Antibody Fv variants against a glutaredoxin family protein

The target was a glutaredoxin family protein with this sequence: MATKIIVYTKNNCPNCMHVKFGLKAAEVEFEERNIEEKEEYRKEFDTYGYNAAPVTVFPSGNVLAGFERKEFEDELGF

The starting Fv, numbered sequentially along each chain, was: VH: QVQLVQSGAEVKKPGASVKVSCKASGYTFTDTNMHWVRQAPGQGLEWMGYINPRSGGTKYNEKFRGKATMTSDTSASTAYMELSSLRSDDTAVYYCARDESFFSPLAYWGQGTTVTVSS VL: DIVMTQSPSTLSASVGDRVTITCKASQDKGKFRAWYQQKPGKAPKLLISDTTKLQSGVPSRFSGSGSGTEFTLTISSLQPDDFATYFCQQYVGEKSTFGQGTKLEIK

Backbone model:
Amino acid sequence: MATKIIVYTKNNCPNCMHVKFGLKAAEVEFEERNIEEKEEYRKEFDTYGYNAAPVTVFPSGNVLAGFERKEFEDELGF
Amino acid sequence: QVQLVQSGAEVKKPGASVKVSCKASGYTFTDTNMHWVRQAPGQGLEWMGYINPRSGGTKYNEKFRGKATMTSDTSASTAYMELSSLRSDDTAVYYCARDESFFSPLAYWGQGTTVTVSS
Amino acid sequence: DIVMTQSPSTLSASVGDRVTITCKASQDKGKFRAWYQQKPGKAPKLLISDTTKLQSGVPSRFSGSGSGTEFTLTISSLQPDDFATYFCQQYVGEKSTFGQGTKLEIK
Repeated sequence: MATKIIVYTKNNCPNCMHVKFGLKAAEVEFEERNIEEKEEYRKEFDTYGYNAAPVTVFPSGNVLAGFERKEFEDELGF
Repeated sequence: QVQLVQSGAEVKKPGASVKVSCKASGYTFTDTNMHWVRQAPGQGLEWMGYINPRSGGTKYNEKFRGKATMTSDTSASTAYMELSSLRSDDTAVYYCARDESFFSPLAYWGQGTTVTVSS
Repeated sequence: DIVMTQSPSTLSASVGDRVTITCKASQDKGKFRAWYQQKPGKAPKLLISDTTKLQSGVPSRFSGSGSGTEFTLTISSLQPDDFATYFCQQYVGEKSTFGQGTKLEIK
């Protein structure tokens, strides 16, 4: 069970940038796992079954693909 | 209903400082960031930065680093922006504006505070 | 830094016209674009977020579109209340950048 938010990212990804900087601006802790930097991150990312980055994994076990503001607000309790 | 009410107009001489306030109501003040936006006479909008009222953490547009200082008082649900070493080209309307979350677009704006700097 | 360029700088139009204002960004930063309306002496009003999402209470004659480096605000049938200055905004990368504005005037 993850103890913090994990964000799987790739290079040149505007949605990835928005999720990272949105979490940073809200001062919410997260771990970035760039799937182009390590094969193990790619394998982890693939297990979630989405076709695009980012994939954000919450301590609750919920997983969000891409960025939809309402989904992130609901999960973070905003 | 979300409301942002700013302090009144200020007339200052070069070299002085000014502190503009922005009192928030109708929402939980610590849930979103407060942004400041400048508009010089006849000009467009310039984003100055934001403060996270929960932590006091800030992000400044580099143009305004050292000129602007953003603070907040969570017990009063009020954000502040102080401008130092005023010059005539600091004459502008200064807006506070609240985002929704995740550094979003600015859905709620204060009425603006006119700061006039003249000798 | 991202440069946001609006066109045209000034637009003259008549009530009932369909008008389009374009905003070009120097780099593709995804869908994180907004449009604001500002009337003299008043604060900007958010119209469109995330390129296409109409803000609550905004008339349906306003719409947003675009992808890549170019996005647009369209007013399908111009009303007297729509004569104002319009600003685009990008809000990605911990910075917010506004376009220089487009003044929409009555012809």

Every structure and binding outcome described here was computed rather than measured.

The first step, heavy F102W in CDR-H3, was predicted to hurt binding. The phenylalanine had lain against a largely nonpolar patch formed by target G22, L23, F67, F72, L76 and F78. With tryptophan, the Fv could not be placed reliably, perhaps because the fused rings were too bulky. The starting Fv remained the working design.

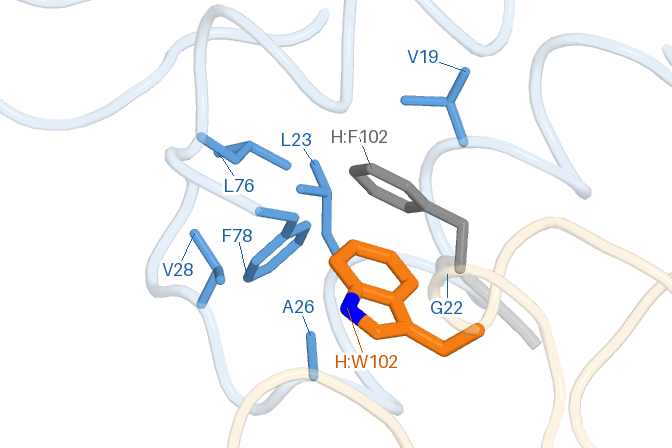
Heavy F102W is shown near target V19, L23, L76 and F78, with the old side chain gray, the new one orange and target residues blue. The close-ups each come from a single predicted structure, whose polar contacts are dashed; the text follows the consensus of the predictions, so the two can differ.

Against the target, the heavy F102Y variant was predicted to perform far better than the working design. The tyrosine lay against target A25, A26 and F78, while neighboring heavy F103 took over the nonpolar patch and made a backbone hydrogen bond to target H18. The hydroxyl may have favored the patch's edge, making room for that neighbor. Heavy S101 lost its hydrogen bond to target R69, and light K31 its salt bridge to target E68. The substitution was kept.

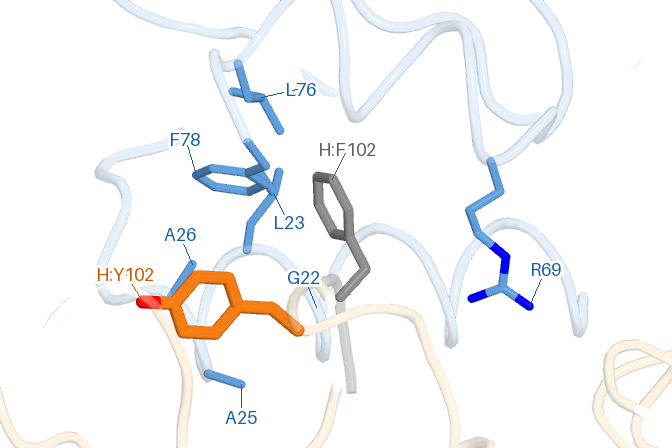
Heavy F102Y is shown with target G22, L23, A25, A26 and F78.

With light V92H in CDR-L3, the complex was expected to be far less stable. Valine had rested against the helical target residues M17 and H18, where a larger, more polar ring may not have fitted. No dependable binding arrangement emerged, and valine stayed.

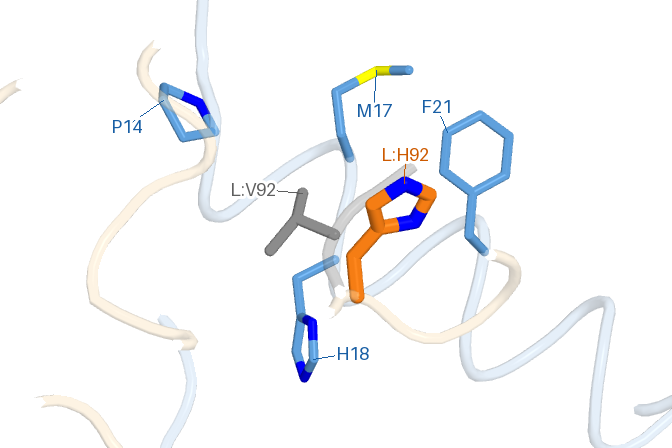
Light V92H is shown with target P14, M17, H18 and F21.

Next came light F32S in CDR-L1, which left predicted binding about the same. The ring had covered target N15, H18 and F67, whereas serine only grazed H18. Heavy F103 lost contact with target H18 and V19, but it gained contact with target R69, as did light S49, possibly offsetting the losses. The substitution was not kept.

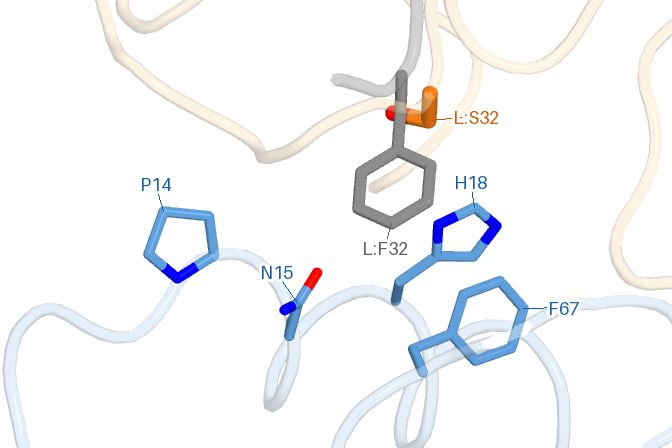
Light F32S is shown with target P14, N15, H18 and F67.

The heavy F103L variant performed far worse than the working design in the predictions. This CDR-H3 phenylalanine had contacted target H18, V19, G22, F67, F72, L76 and F78, while leucine reached only target F21. Heavy Y102 shifted toward the vacated patch. Nonpolar character alone apparently could not replace the broad, flat ring, and phenylalanine was retained.

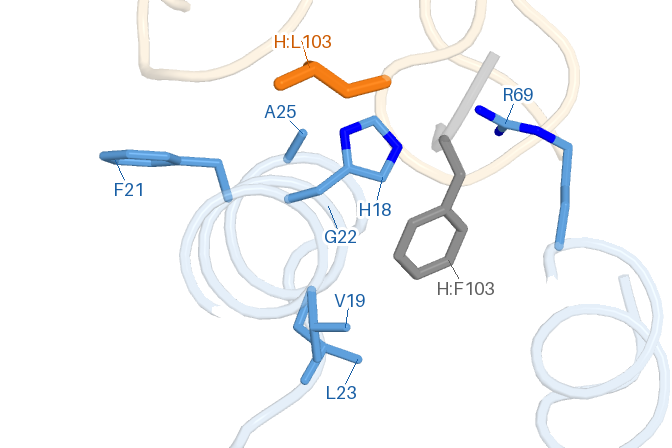
Heavy F103L is shown with target H18, V19, F21 and G22.

Once the binder acquired light Y91N in CDR-L3, the modelled complex was far less stable. Tyrosine had leaned against target H18, and the short amide of asparagine probably offered that histidine too little surface. The variant's position on the target was uncertain, and it was set aside.

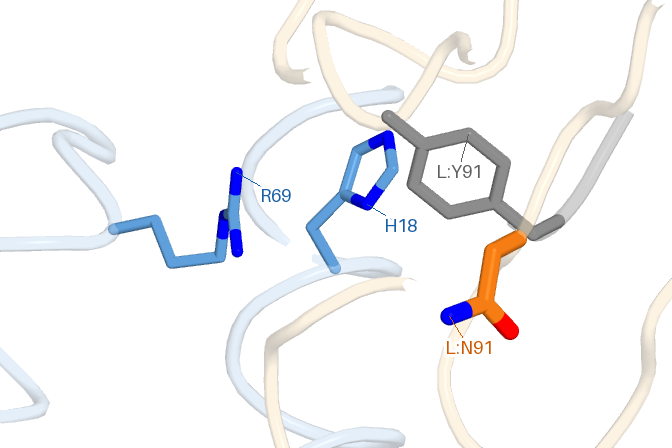
Light Y91N is shown with target H18 and R69.

The following step, light R33L in CDR-L1, helped predicted binding. Neither side chain touched the target consistently, although heavy F103 gained a contact with target R69. An indirect effect on loop shape or local charge was possible, but direct contacts did not explain the gain. Leucine joined heavy Y102 in the working design.

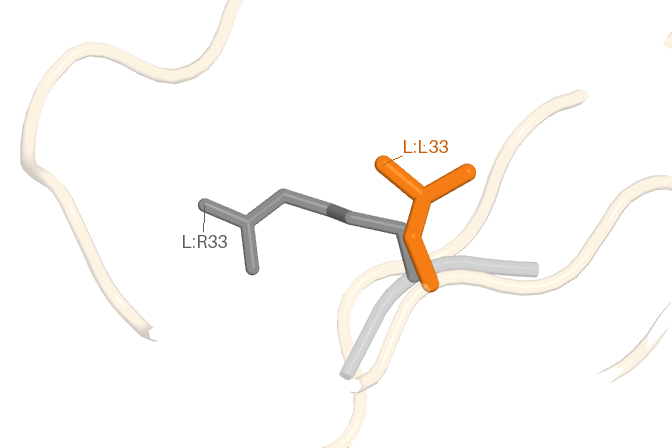
Light R33L is shown with no target residue close enough to be drawn.

Against the target, the light Y91V variant was computed to fare far worse than the working design. Valine did not maintain the tyrosine's contact with target H18. Heavy F103 also lost target R69 and F72, and heavy N52 its hydrogen bond to target A25. Together with the asparagine result, this suggested a need for the reach of an aromatic ring, and tyrosine stayed.

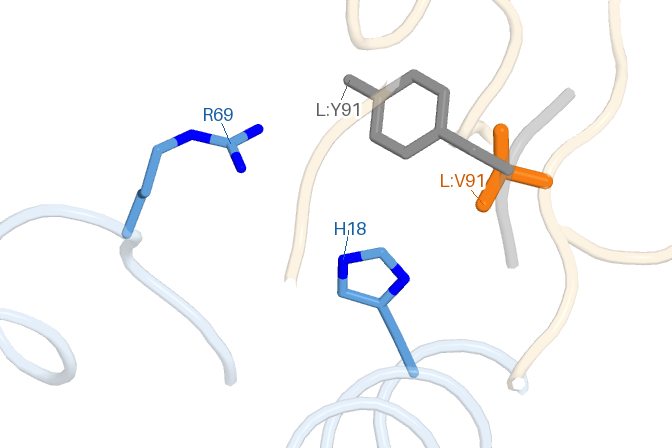
Light Y91V is shown with target H18 and R69.

With light E94L in CDR-L3, the predicted stability of the complex fell sharply. Glutamate had lain against target F21, a seemingly suitable partner for leucine, yet the variant had no trustworthy placement. A salt bridge to target K24, present in the starting Fv, was already absent from the working design, so the contacts left the penalty unexplained. Glutamate was retained.

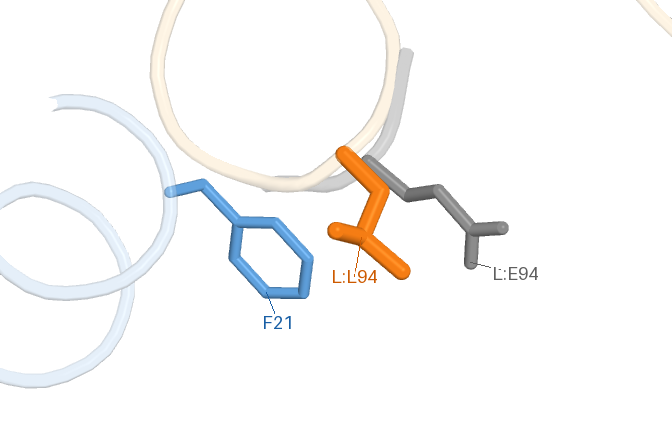
Light E94L, laid onto the earlier design's pose, is shown with target F21.

Heavy Y50I, in CDR-H2, was predicted to hurt binding greatly. The tyrosine had covered target A25, whose backbone accepted hydrogen bonds from heavy N33 and N52. A shorter, branched side chain may have failed to reach so small a residue, though the variant's structure was too uncertain to tell. The substitution was dropped.

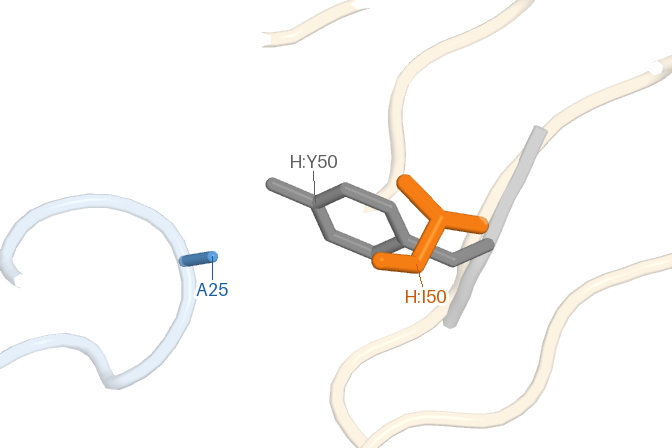
Heavy Y50I, laid onto the earlier design's pose, is shown with target A25.

The light K29I variant was predicted to perform far better than the working design. Both side chains at this CDR-L1 position merely brushed target P14, but light D28 and V92 now settled against that proline, and the backbone of light Y91 gained a hydrogen bond to target H18. Replacing a flexible, charged residue may have let the light chain loops sit closer to the helix. Heavy F103 lost side-chain contacts with target R69 and F72, and heavy S104 with R69. The substitution was carried forward.

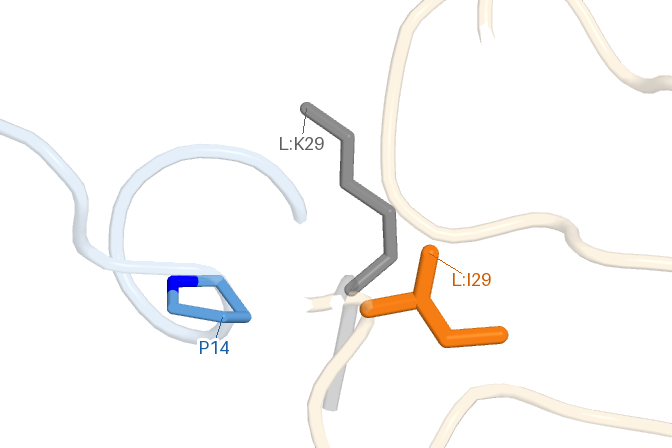
Light K29I is shown with target P14.

When the binder acquired light G93I in CDR-L3, the complex was expected to be about as stable as before. Glycine had scarcely reached target M17 and F21. Isoleucine made fuller contact with that methionine, and light F32 gained target P14, but the added nonpolar contact brought no clear advantage. Glycine stayed.

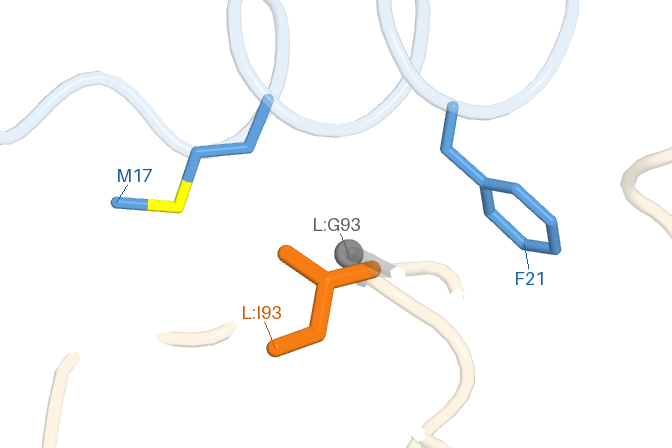
Light G93I is shown with target M17 and F21.

Light V92A made little difference to predicted binding. Alanine gave up the valine's contacts with target P14 and M17 but preserved the backbone hydrogen bonds to target H18, while light K31 gained a hydrogen bond to the backbone of target F67. Given the histidine result, a compact residue with a well-placed backbone seemed sufficient here. The working design kept valine.

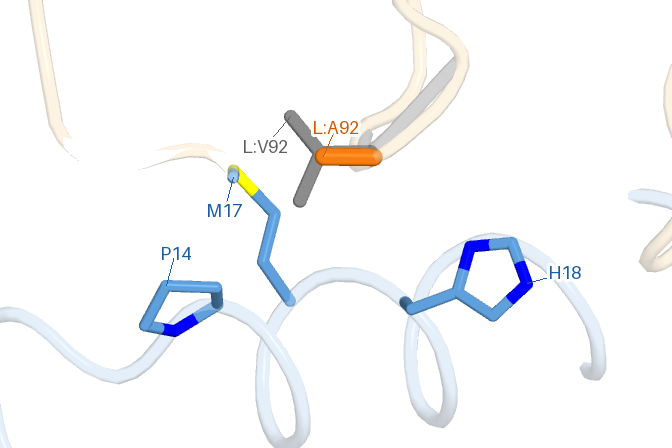
Light V92A is shown with target P14, M17 and H18.

In the predictions, the light F32I variant performed on par with the working design. Isoleucine kept the contact with target H18 and exchanged target N15 and F67 for P14. Heavy F103 and S104 regained side-chain contact with target R69, while heavy F103 and light V92 lost some backbone hydrogen bonding. As with serine, the ring appeared dispensable, but the substitution was not adopted.

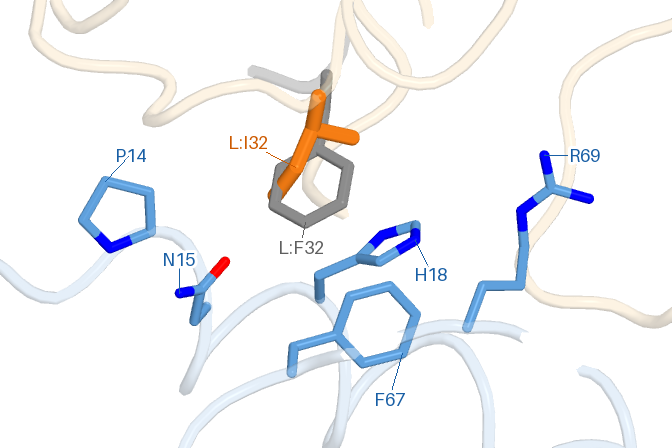
Light F32I is shown with target P14, N15, H18 and F67.

With heavy S101D in CDR-H3, the modelled complex was about as stable as before. Serine had formed a hydrogen bond to target E73. Aspartate instead made a salt bridge to target R69, but also placed its negative charge beside that glutamate. Attraction and repulsion plausibly cancelled, and serine stayed.

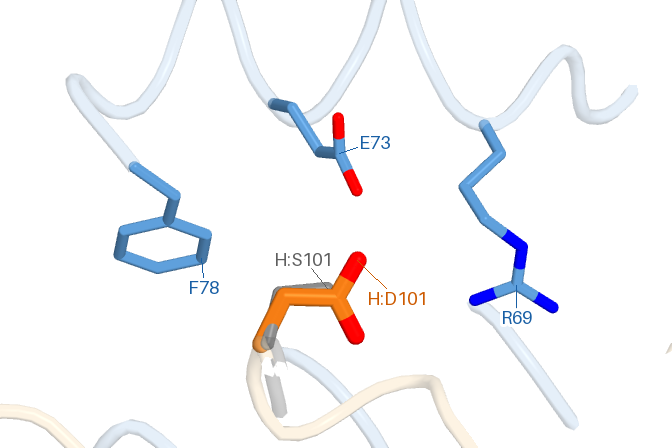
Heavy S101D is shown with target R69, E73 and F78.

The best design overall carried heavy F102Y, light R33L and light K29I. It was predicted to bind far better than the starting Fv, with a confidently modelled interface. Its sequence was: VH: QVQLVQSGAEVKKPGASVKVSCKASGYTFTDTNMHWVRQAPGQGLEWMGYINPRSGGTKYNEKFRGKATMTSDTSASTAYMELSSLRSDDTAVYYCARDESYFSPLAYWGQGTTVTVSS VL: DIVMTQSPSTLSASVGDRVTITCKASQDIGKFLAWYQQKPGKAPKLLISDTTKLQSGVPSRFSGSGSGTEFTLTISSLQPDDFATYFCQQYVGEKSTFGQGTKLEIK

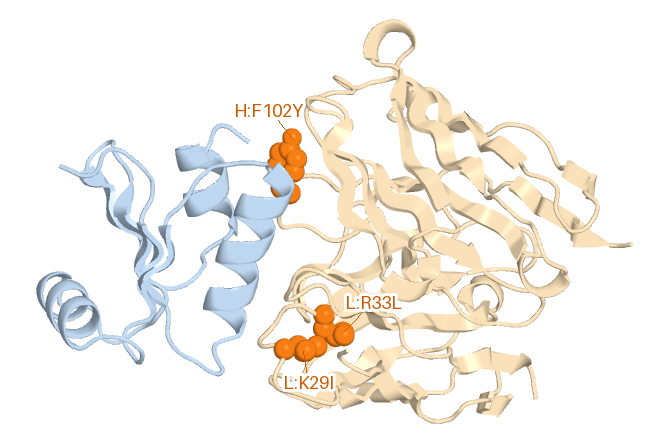
The whole final complex is shown with the target pale blue, the binder pale orange and the side chains that differ from the start as orange spheres.

The predictions favored an aromatic pair in CDR-H3, with phenylalanine at heavy 103 on the patch around target V19, L23, F67, L76 and F78, and tyrosine at heavy 102 beside target A25 and A26. They also favored tyrosine at light 91 against target H18, tyrosine at heavy 50 against target A25, and glutamate at light 94 beside target F21. Around these lay polar contacts that were not tested by substitution: heavy N33 and N52 to the backbone of target A25, heavy S55 to target E27, and light D50 to target R69. At light 29 and 33, aliphatic residues were preferred to basic ones, apparently for indirect reasons.

Light 92 accepted either valine or alanine, and light 32, light 93 and heavy 101 tolerated the alternatives tried without clear benefit. For predicted binding, the changes to avoid were smaller, nonaromatic residues at heavy 50, heavy 103 and light 91, along with tryptophan at heavy 102, histidine at light 92 and leucine at light 94.